# Mutating a minibinder against a Nocardia ester cyclase

The target was an ester cyclase from Nocardia.

Target sequence: MQQEQNKATFKLLHDVVGTGDTELISKTIHEITQPDAILNVPFPVDHPGAAGLEQIMRAFVTGYPDIKLDVVDMIAEGDKVVGRTVVTGTNDGAFLGRPATGKAVRYNEIFIMRFTDGRIAEVWGVADTLTQLIQLGVVTL

Starting binder sequence: GEELSPEEARRRARKEYKSEVLEKFEKALDEGDEEEFNRLVDNMNMSERQKKALKVLFKPARKYADDGDDEAAALDKMLIDILISQALI

In silico complex, binder last:
Amino acid sequence: MQQEQNKATFKLLHDVVGTGDTELISKTIHEITQPDAILNVPFPVDHPGAAGLEQIMRAFVTGYPDIKLDVVDMIAEGDKVVGRTVVTGTNDGAFLGRPATGKAVRYNEIFIMRFTDGRIAEVWGVADTLTQLIQLGVVTL
Amino acid sequence: GEELSPEEARRRARKEYKSEVLEKFEKALDEGDEEEFNRLVDNMNMSERQKKALKVLFKPARKYADDGDDEAAALDKMLIDILISQALI
Repeated sequence: MQQEQNKATFKLLHDVVGTGDTELISKTIHEITQPDAILNVPFPVDHPGAAGLEQIMRAFVTGYPDIKLDVVDMIAEGDKVVGRTVVTGTNDGAFLGRPATGKAVRYNEIFIMRFTDGRIAEVWGVADTLTQLIQLGVVTL
Repeated sequence: GEELSPEEARRRARKEYKSEVLEKFEKALDEGDEEEFNRLVDNMNMSERQKKALKVLFKPARKYADDGDDEAAALDKMLIDILISQALI
């Protein structure tokens, strides 16, 4: 029951970001994320908890207005959910201060979320950022 | 300070280690020390492809700083920090 609810919450976060509806994204993130959640993520955040997670998701929606976060696999164990997500979008907006490139991206990410009382309490996340940067033309190997 | 739970102690240790690593990279980048920057990259537990990506980012990041374009330099530094931070999660 609780593990299935946690998986549903993990998927809900990714689905709601994919709507591009910033008011719905904000409301949902604050409902499903602890205000003091710990964010072990590579991206810059100014706040812990729901506010920090919202900051990250808004940056992605701004940079990729058509973003989709397709959760392709989820495993629950105890109070944690591990999910693999395929990210797609077109860089039609500024992303982390960098001007739009107009280029499309498709890459994987893996996130682990720990839940307390049905809400996100801690996040560990990695994304295939190198593939993203190569697709944007920011890095050439 | 206060005695930490084992879980809190692990979080603090990871945060401190990440800060130490990032500070070394920042120092090398700020000083324009490409040899030290590349040495730090080679010591990271990451793929050769990822190491090459970090190494190719050094010169563009320094060029903006050398030209006095602090905003562009900060953006390139942010990319470097993201790639390094991702390896430390």

All structures and changes in binding were computed, not measured.

## Helices 3 and 4

On the prediction for the first variant, R49M weakened binding, so the starting design remained the baseline. In binder helix 3, R49 rested against target L141, and methionine reached both L141 and L130. The added hydrophobic contact did not explain the decline.

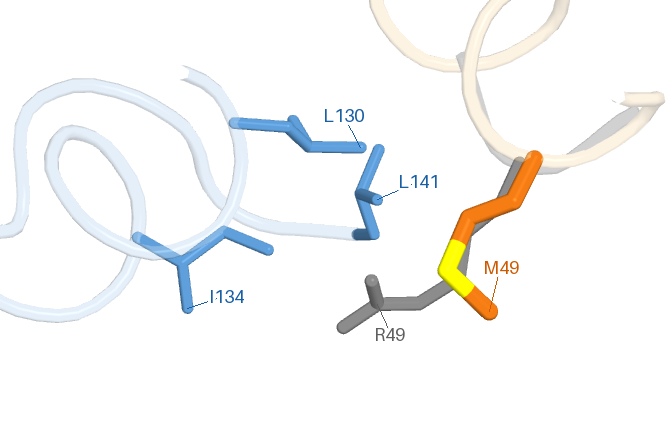
R49M near target L130, I134 and L141, with the old side chain gray, the new one orange and target residues blue. Each close-up shows one of several predicted models, with close polar atoms joined by dashes; only those that persist from model to model count as bonds in the text.

In a word, the predicted effect of Q86E was favorable, and this variant became the baseline. In helix 4, Q86 lay against target P42 and hydrogen-bonded to T129 and the backbone of A127. Glutamate kept P42 and T129 but lost the A127 bond. Elsewhere, binder I82 gained target T129, while binder I89 left target N40. A carboxylate may accept the threonine's hydrogen bond more strongly than an amide does.

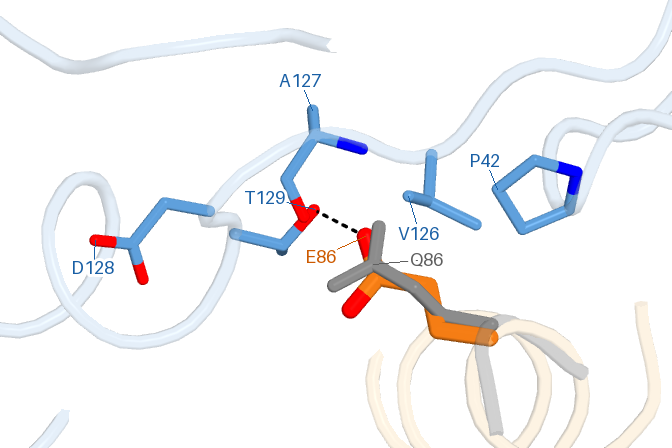
Q86E with target P42, V126, A127, D128 and T129.

With E86D introduced, binding was predicted to weaken, and glutamate stayed. Aspartate still touched target P42, but both its hydrogen bond and binder I82's contact with target T129 disappeared, although binder R49 picked up target L130. Aspartate has the same charge but is one methylene shorter, so reach probably mattered.

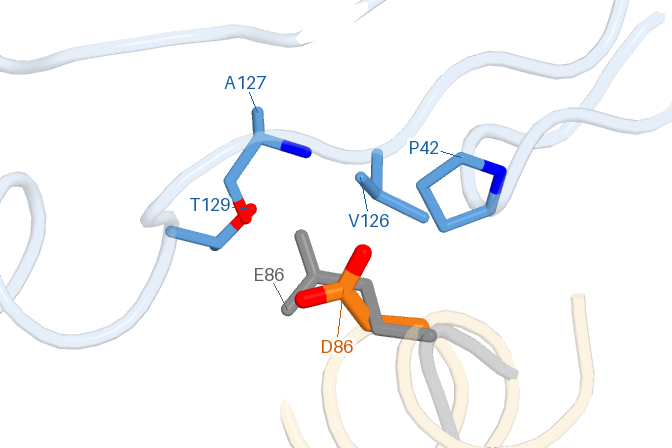
E86D with target P42, V126, A127 and T129.

## Helices 1 and 3

As modelled, R11V made binding no different and was not adopted. In helix 1, R11 touched target I38 and formed a salt bridge with E122, but also lay near the positive R114. Valine kept only I38, while binder R49 and I89 gained target L130 and N40, respectively. Losing an attraction and a repulsion together may have balanced out.

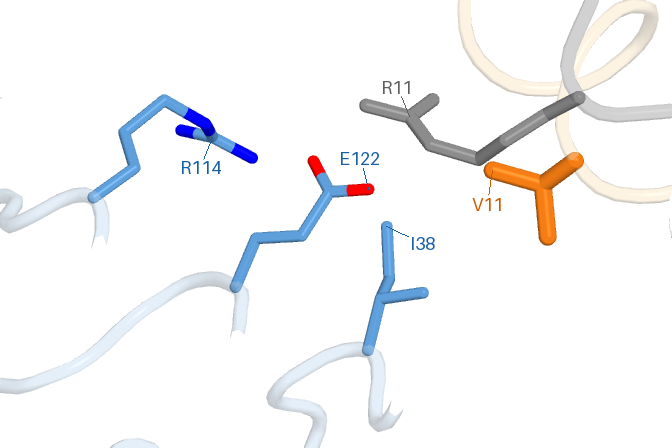
R11V with target I38, R114 and E122.

The predicted verdict on K18N+R49Q was neutral, leaving the baseline unchanged. In helix 1, K18 had grazed target V41, whereas asparagine made no lasting contact. Q49 preserved arginine's contact with target L141, and binder I89 regained target N40. Since glutamine was accommodated here, loss of charge alone seemed an unlikely explanation for the R49M result.

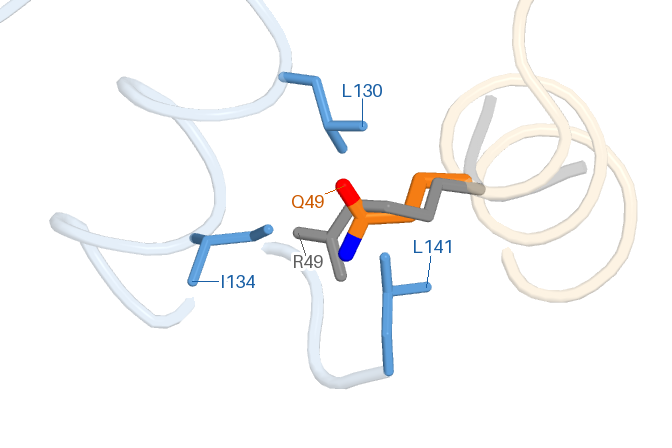
R49Q with target L130, I134 and L141.

## Helix 4 beside the target's proline loop

When I82V was introduced, predicted binding weakened, and isoleucine was retained. Binder I82 spanned target P42, F43, P44 and T129, but valine reached only F43. One carbon fewer apparently left this largely nonpolar surface underfilled.

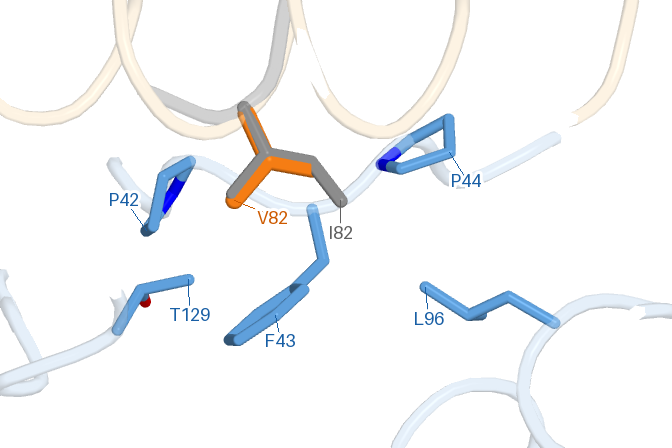
I82V with target P42, F43, P44, L96 and T129.

On this prediction, E86Y made binding far weaker, so the baseline stood. Glutamate had touched target P42 and hydrogen-bonded to T129, whereas the tyrosine variant could not be placed reliably on the target. A rigid aromatic ring may have been too bulky for this polar site.

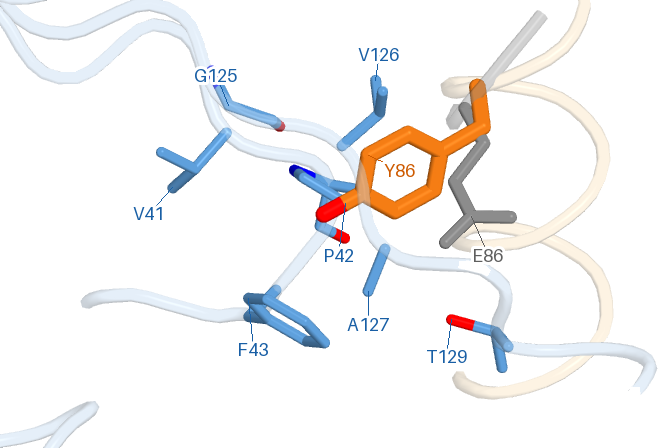
E86Y laid onto the baseline pose, with target V41, P42, F43, G125, V126, A127 and T129.

## Helix 1 and the target's C-terminal tail

In short, R14K+K52Y was predicted to be worse, and neither mutation was kept. In helix 1, R14 had brushed target W124, while lysine had no steady partner. In helix 3, Y52 lay against target L141, as K52 had. The decline could not be assigned to either mutation alone.

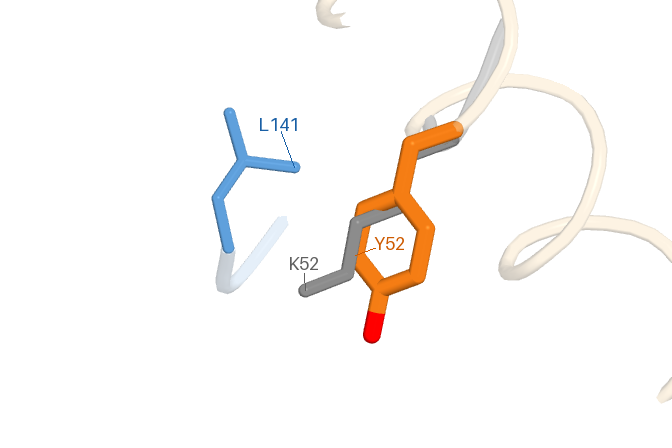
K52Y with target L141.

With K18R+V56I in the binder, binding was predicted to improve, and both mutations entered the baseline. Where K18 had only skimmed target V41, arginine hydrogen-bonded to its backbone, plausibly helped by the reach of its guanidinium group. In helix 3, V56 had lightly touched target V139 and T140, and the larger isoleucine settled against L141. Binder I89 also regained target N40. Either mutation, or both, could have supplied the gain.

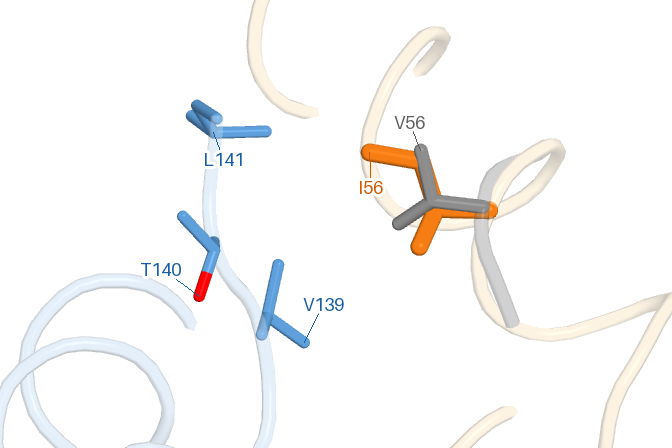
V56I with target V139, T140 and L141.

## Helix 4 near target T129

As computed, E86K made binding much weaker and was discarded. Binder E86 now touched target P42 and V126 while bonding to T129, but the lysine variant had no dependable bound arrangement. Lysine reverses the charge and cannot accept a hydrogen bond, which fitted the idea that this site preferred a well-placed acceptor.

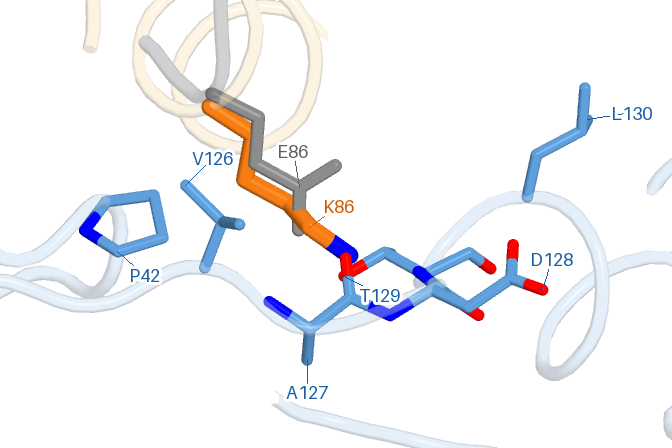
E86K laid onto the baseline pose, with target P42, V126, A127, D128, T129 and L130.

Summed up, the prediction for I82N was far worse, and the baseline held. Isoleucine had covered target P42, F43, P44 and T129, while asparagine left the binder's placement uncertain. Burying an amide against proline and phenylalanine rings would probably cost hydration with little in return. Together with I82V, this suggested that both size and hydrophobicity counted.

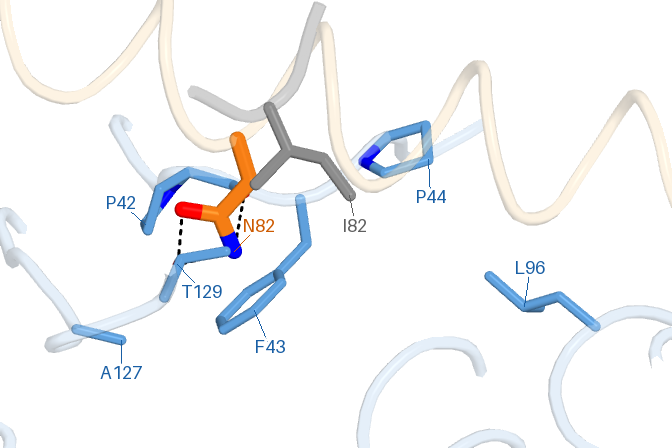
I82N with target P42, F43, P44, L96, A127 and T129.

## Contacts with target L141 and R98

Once K52W was introduced, predicted binding fell sharply, so lysine stayed. Binder K52 had leaned on target L141, but no convincing complex emerged with tryptophan. Flexible lysine can offer its carbon chain to a leucine while keeping its charge in water. A bulky ring may have fitted poorly, a reading also consistent with the earlier variant containing K52Y.

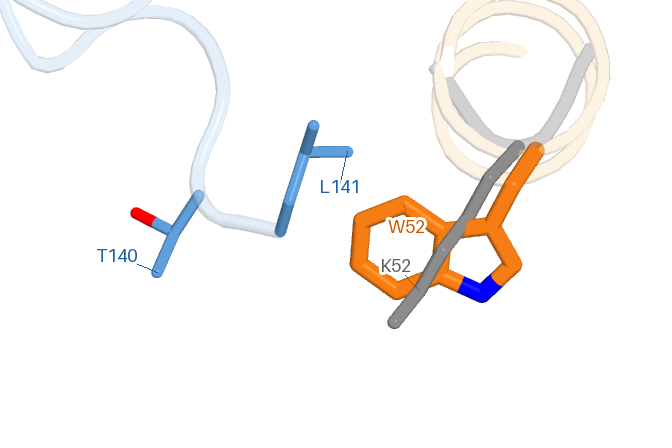
K52W laid onto the baseline pose, with target T140 and L141.

On this prediction, L75A strengthened binding, and it joined the baseline. In helix 4, L75 had contacted target G97 and R98, whereas alanine touched only G97. Binder A53 also gained target V139. The smaller residue may have let the binder seat more comfortably, though the contacts did not establish why.

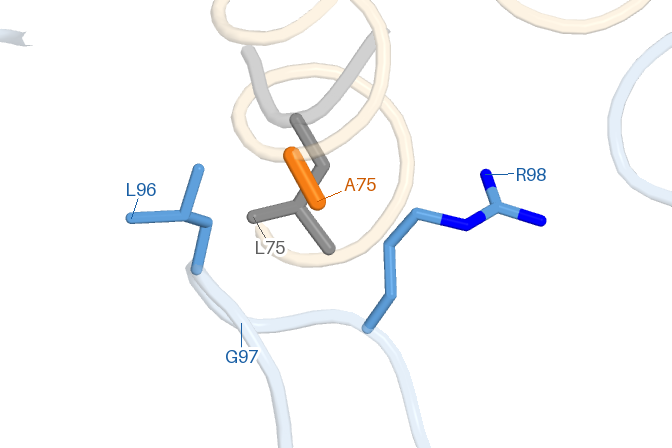
L75A with target L96, G97 and R98.

## Helix 4 and the binder's C terminus

In a word, M78L+I89V was neutral in the prediction, and it was not carried forward. In helix 4, L78 retained methionine's contacts with target P44 and L96. At the binder's terminal residue, valine kept target V41, P42 and V126 but exchanged N40 for G125. Binder I82 lost target P42.

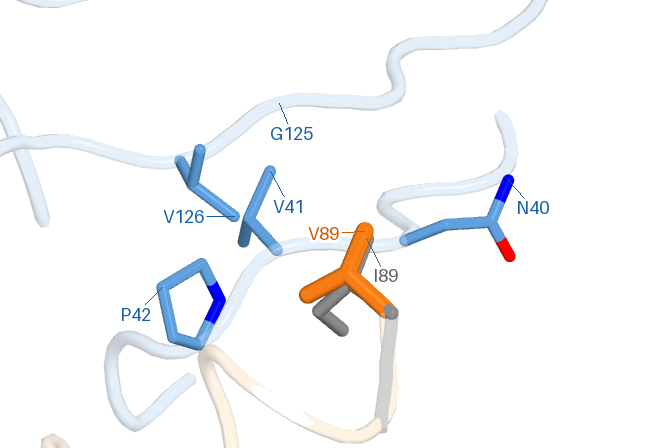
I89V with target N40, V41, P42, G125 and V126.

With M78L alone, binding was expected to stay about the same, and the baseline kept methionine. Both side chains lay against target P44 and L96, suggesting that either medium-sized hydrophobic residue could cover this patch.

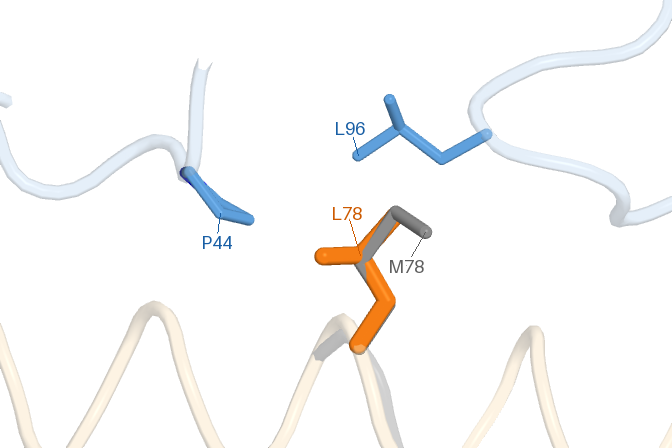
M78L with target P44 and L96.

As modelled, I89V alone made little difference and was also left out. Valine again traded target N40 for G125 while holding V41, P42 and V126. Shortening isoleucine had been costly at binder position 82, but the chain end may have had more freedom to adjust.

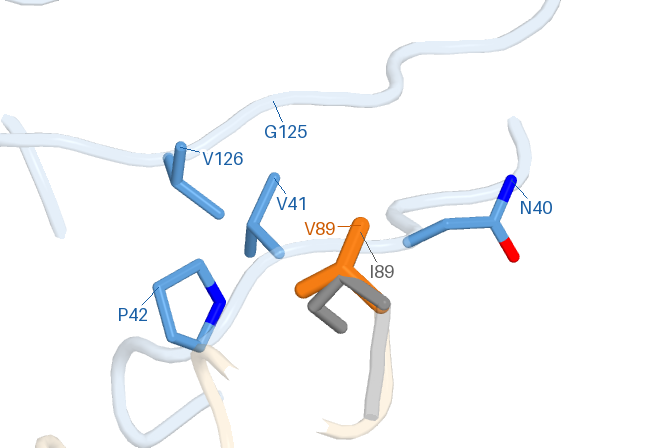
I89V on its own, with target N40, V41, P42, G125 and V126.

## Helix 3 near target L130

The predicted verdict on Q50H+I89V was neutral, so the baseline was unchanged. In helix 3, Q50 had only grazed target L130, while histidine rested against it. V89 this time kept all of isoleucine's partners, target N40, V41, P42 and V126. As I89V alone was neutral, the closer histidine contact seemed to add little.

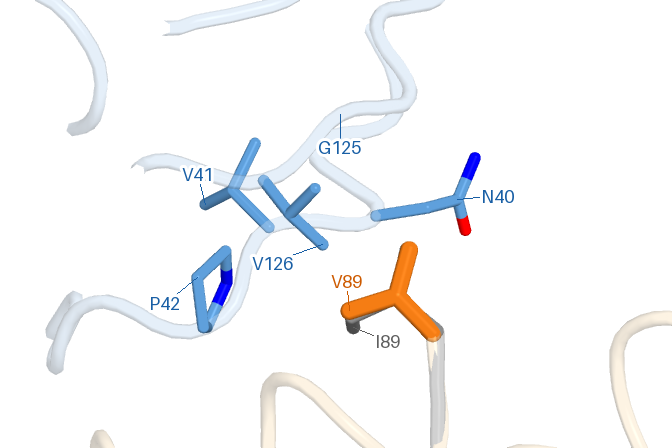
I89V from the Q50H+I89V variant, with target N40, V41, P42, G125 and V126.

When A53P was introduced, binding was predicted to weaken greatly, and alanine was kept. Binder A53 had touched target V139, and proline added L130 and L141. Binder R49 and A75 also gained target L130 and R98, respectively. Proline lacks the backbone NH needed for helical hydrogen bonding, so strain in helix 3 may have outweighed the extra contacts.

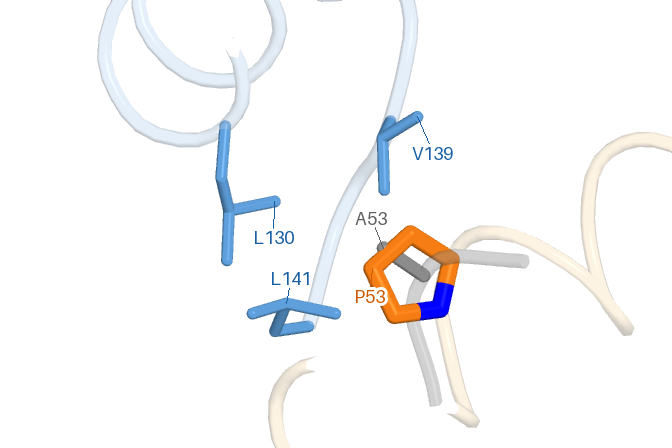
A53P with target L130, V139 and L141.

## What the predictions favored

The best design carried K18R+V56I+L75A+Q86E. It was predicted to bind far better than the starting design, with a confidently modelled interface.

Final binder sequence: GEELSPEEARRRARKEYRSEVLEKFEKALDEGDEEEFNRLVDNMNMSERQKKALKILFKPARKYADDGDDEAAAADKMLIDILISEALI

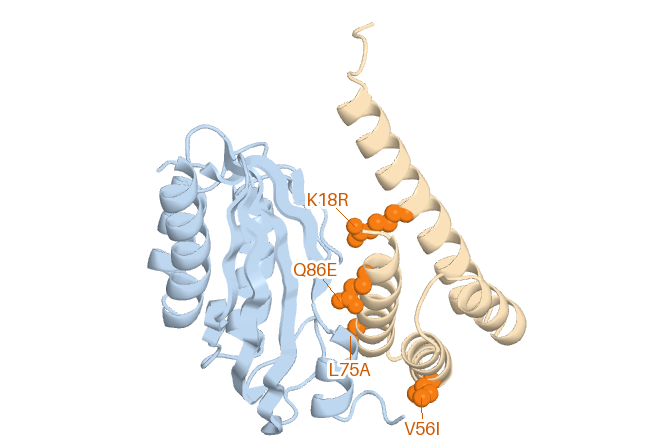
The whole final complex, with the target pale blue, the binder pale orange and side chains that differ from the start shown as orange spheres.

Helix 4 carried much of the interface. The predictions favored isoleucine at binder position 82, against target P42 to P44, and glutamate at 86, long enough to hydrogen-bond to target T129. A small alanine suited position 75, while 78 accepted methionine or leucine and 89 accepted isoleucine or valine. Binder L79 and L83 covered target L133, S85 touched target P42, and D76 paired with target R98, but these four were never varied.

In helix 3, the predictions favored keeping R49, K52 and A53, which lay along target V139 and L141 together with the untested L57. R18 and I56 were favored as a pair, although of the two only R18, bonded to the backbone of target V41, remained a clear contact in the final model. Binder R11 and its salt bridge appeared dispensable.

The changes to avoid, on these predictions, were a shorter or polar residue at 82, a short, aromatic or positive one at 86, methionine at 49, tryptophan and possibly tyrosine at 52, and proline at 53. Added contacts alone were a poor guide, and side chains that matched the space and polarity of their site while preserving the helix appeared to serve best.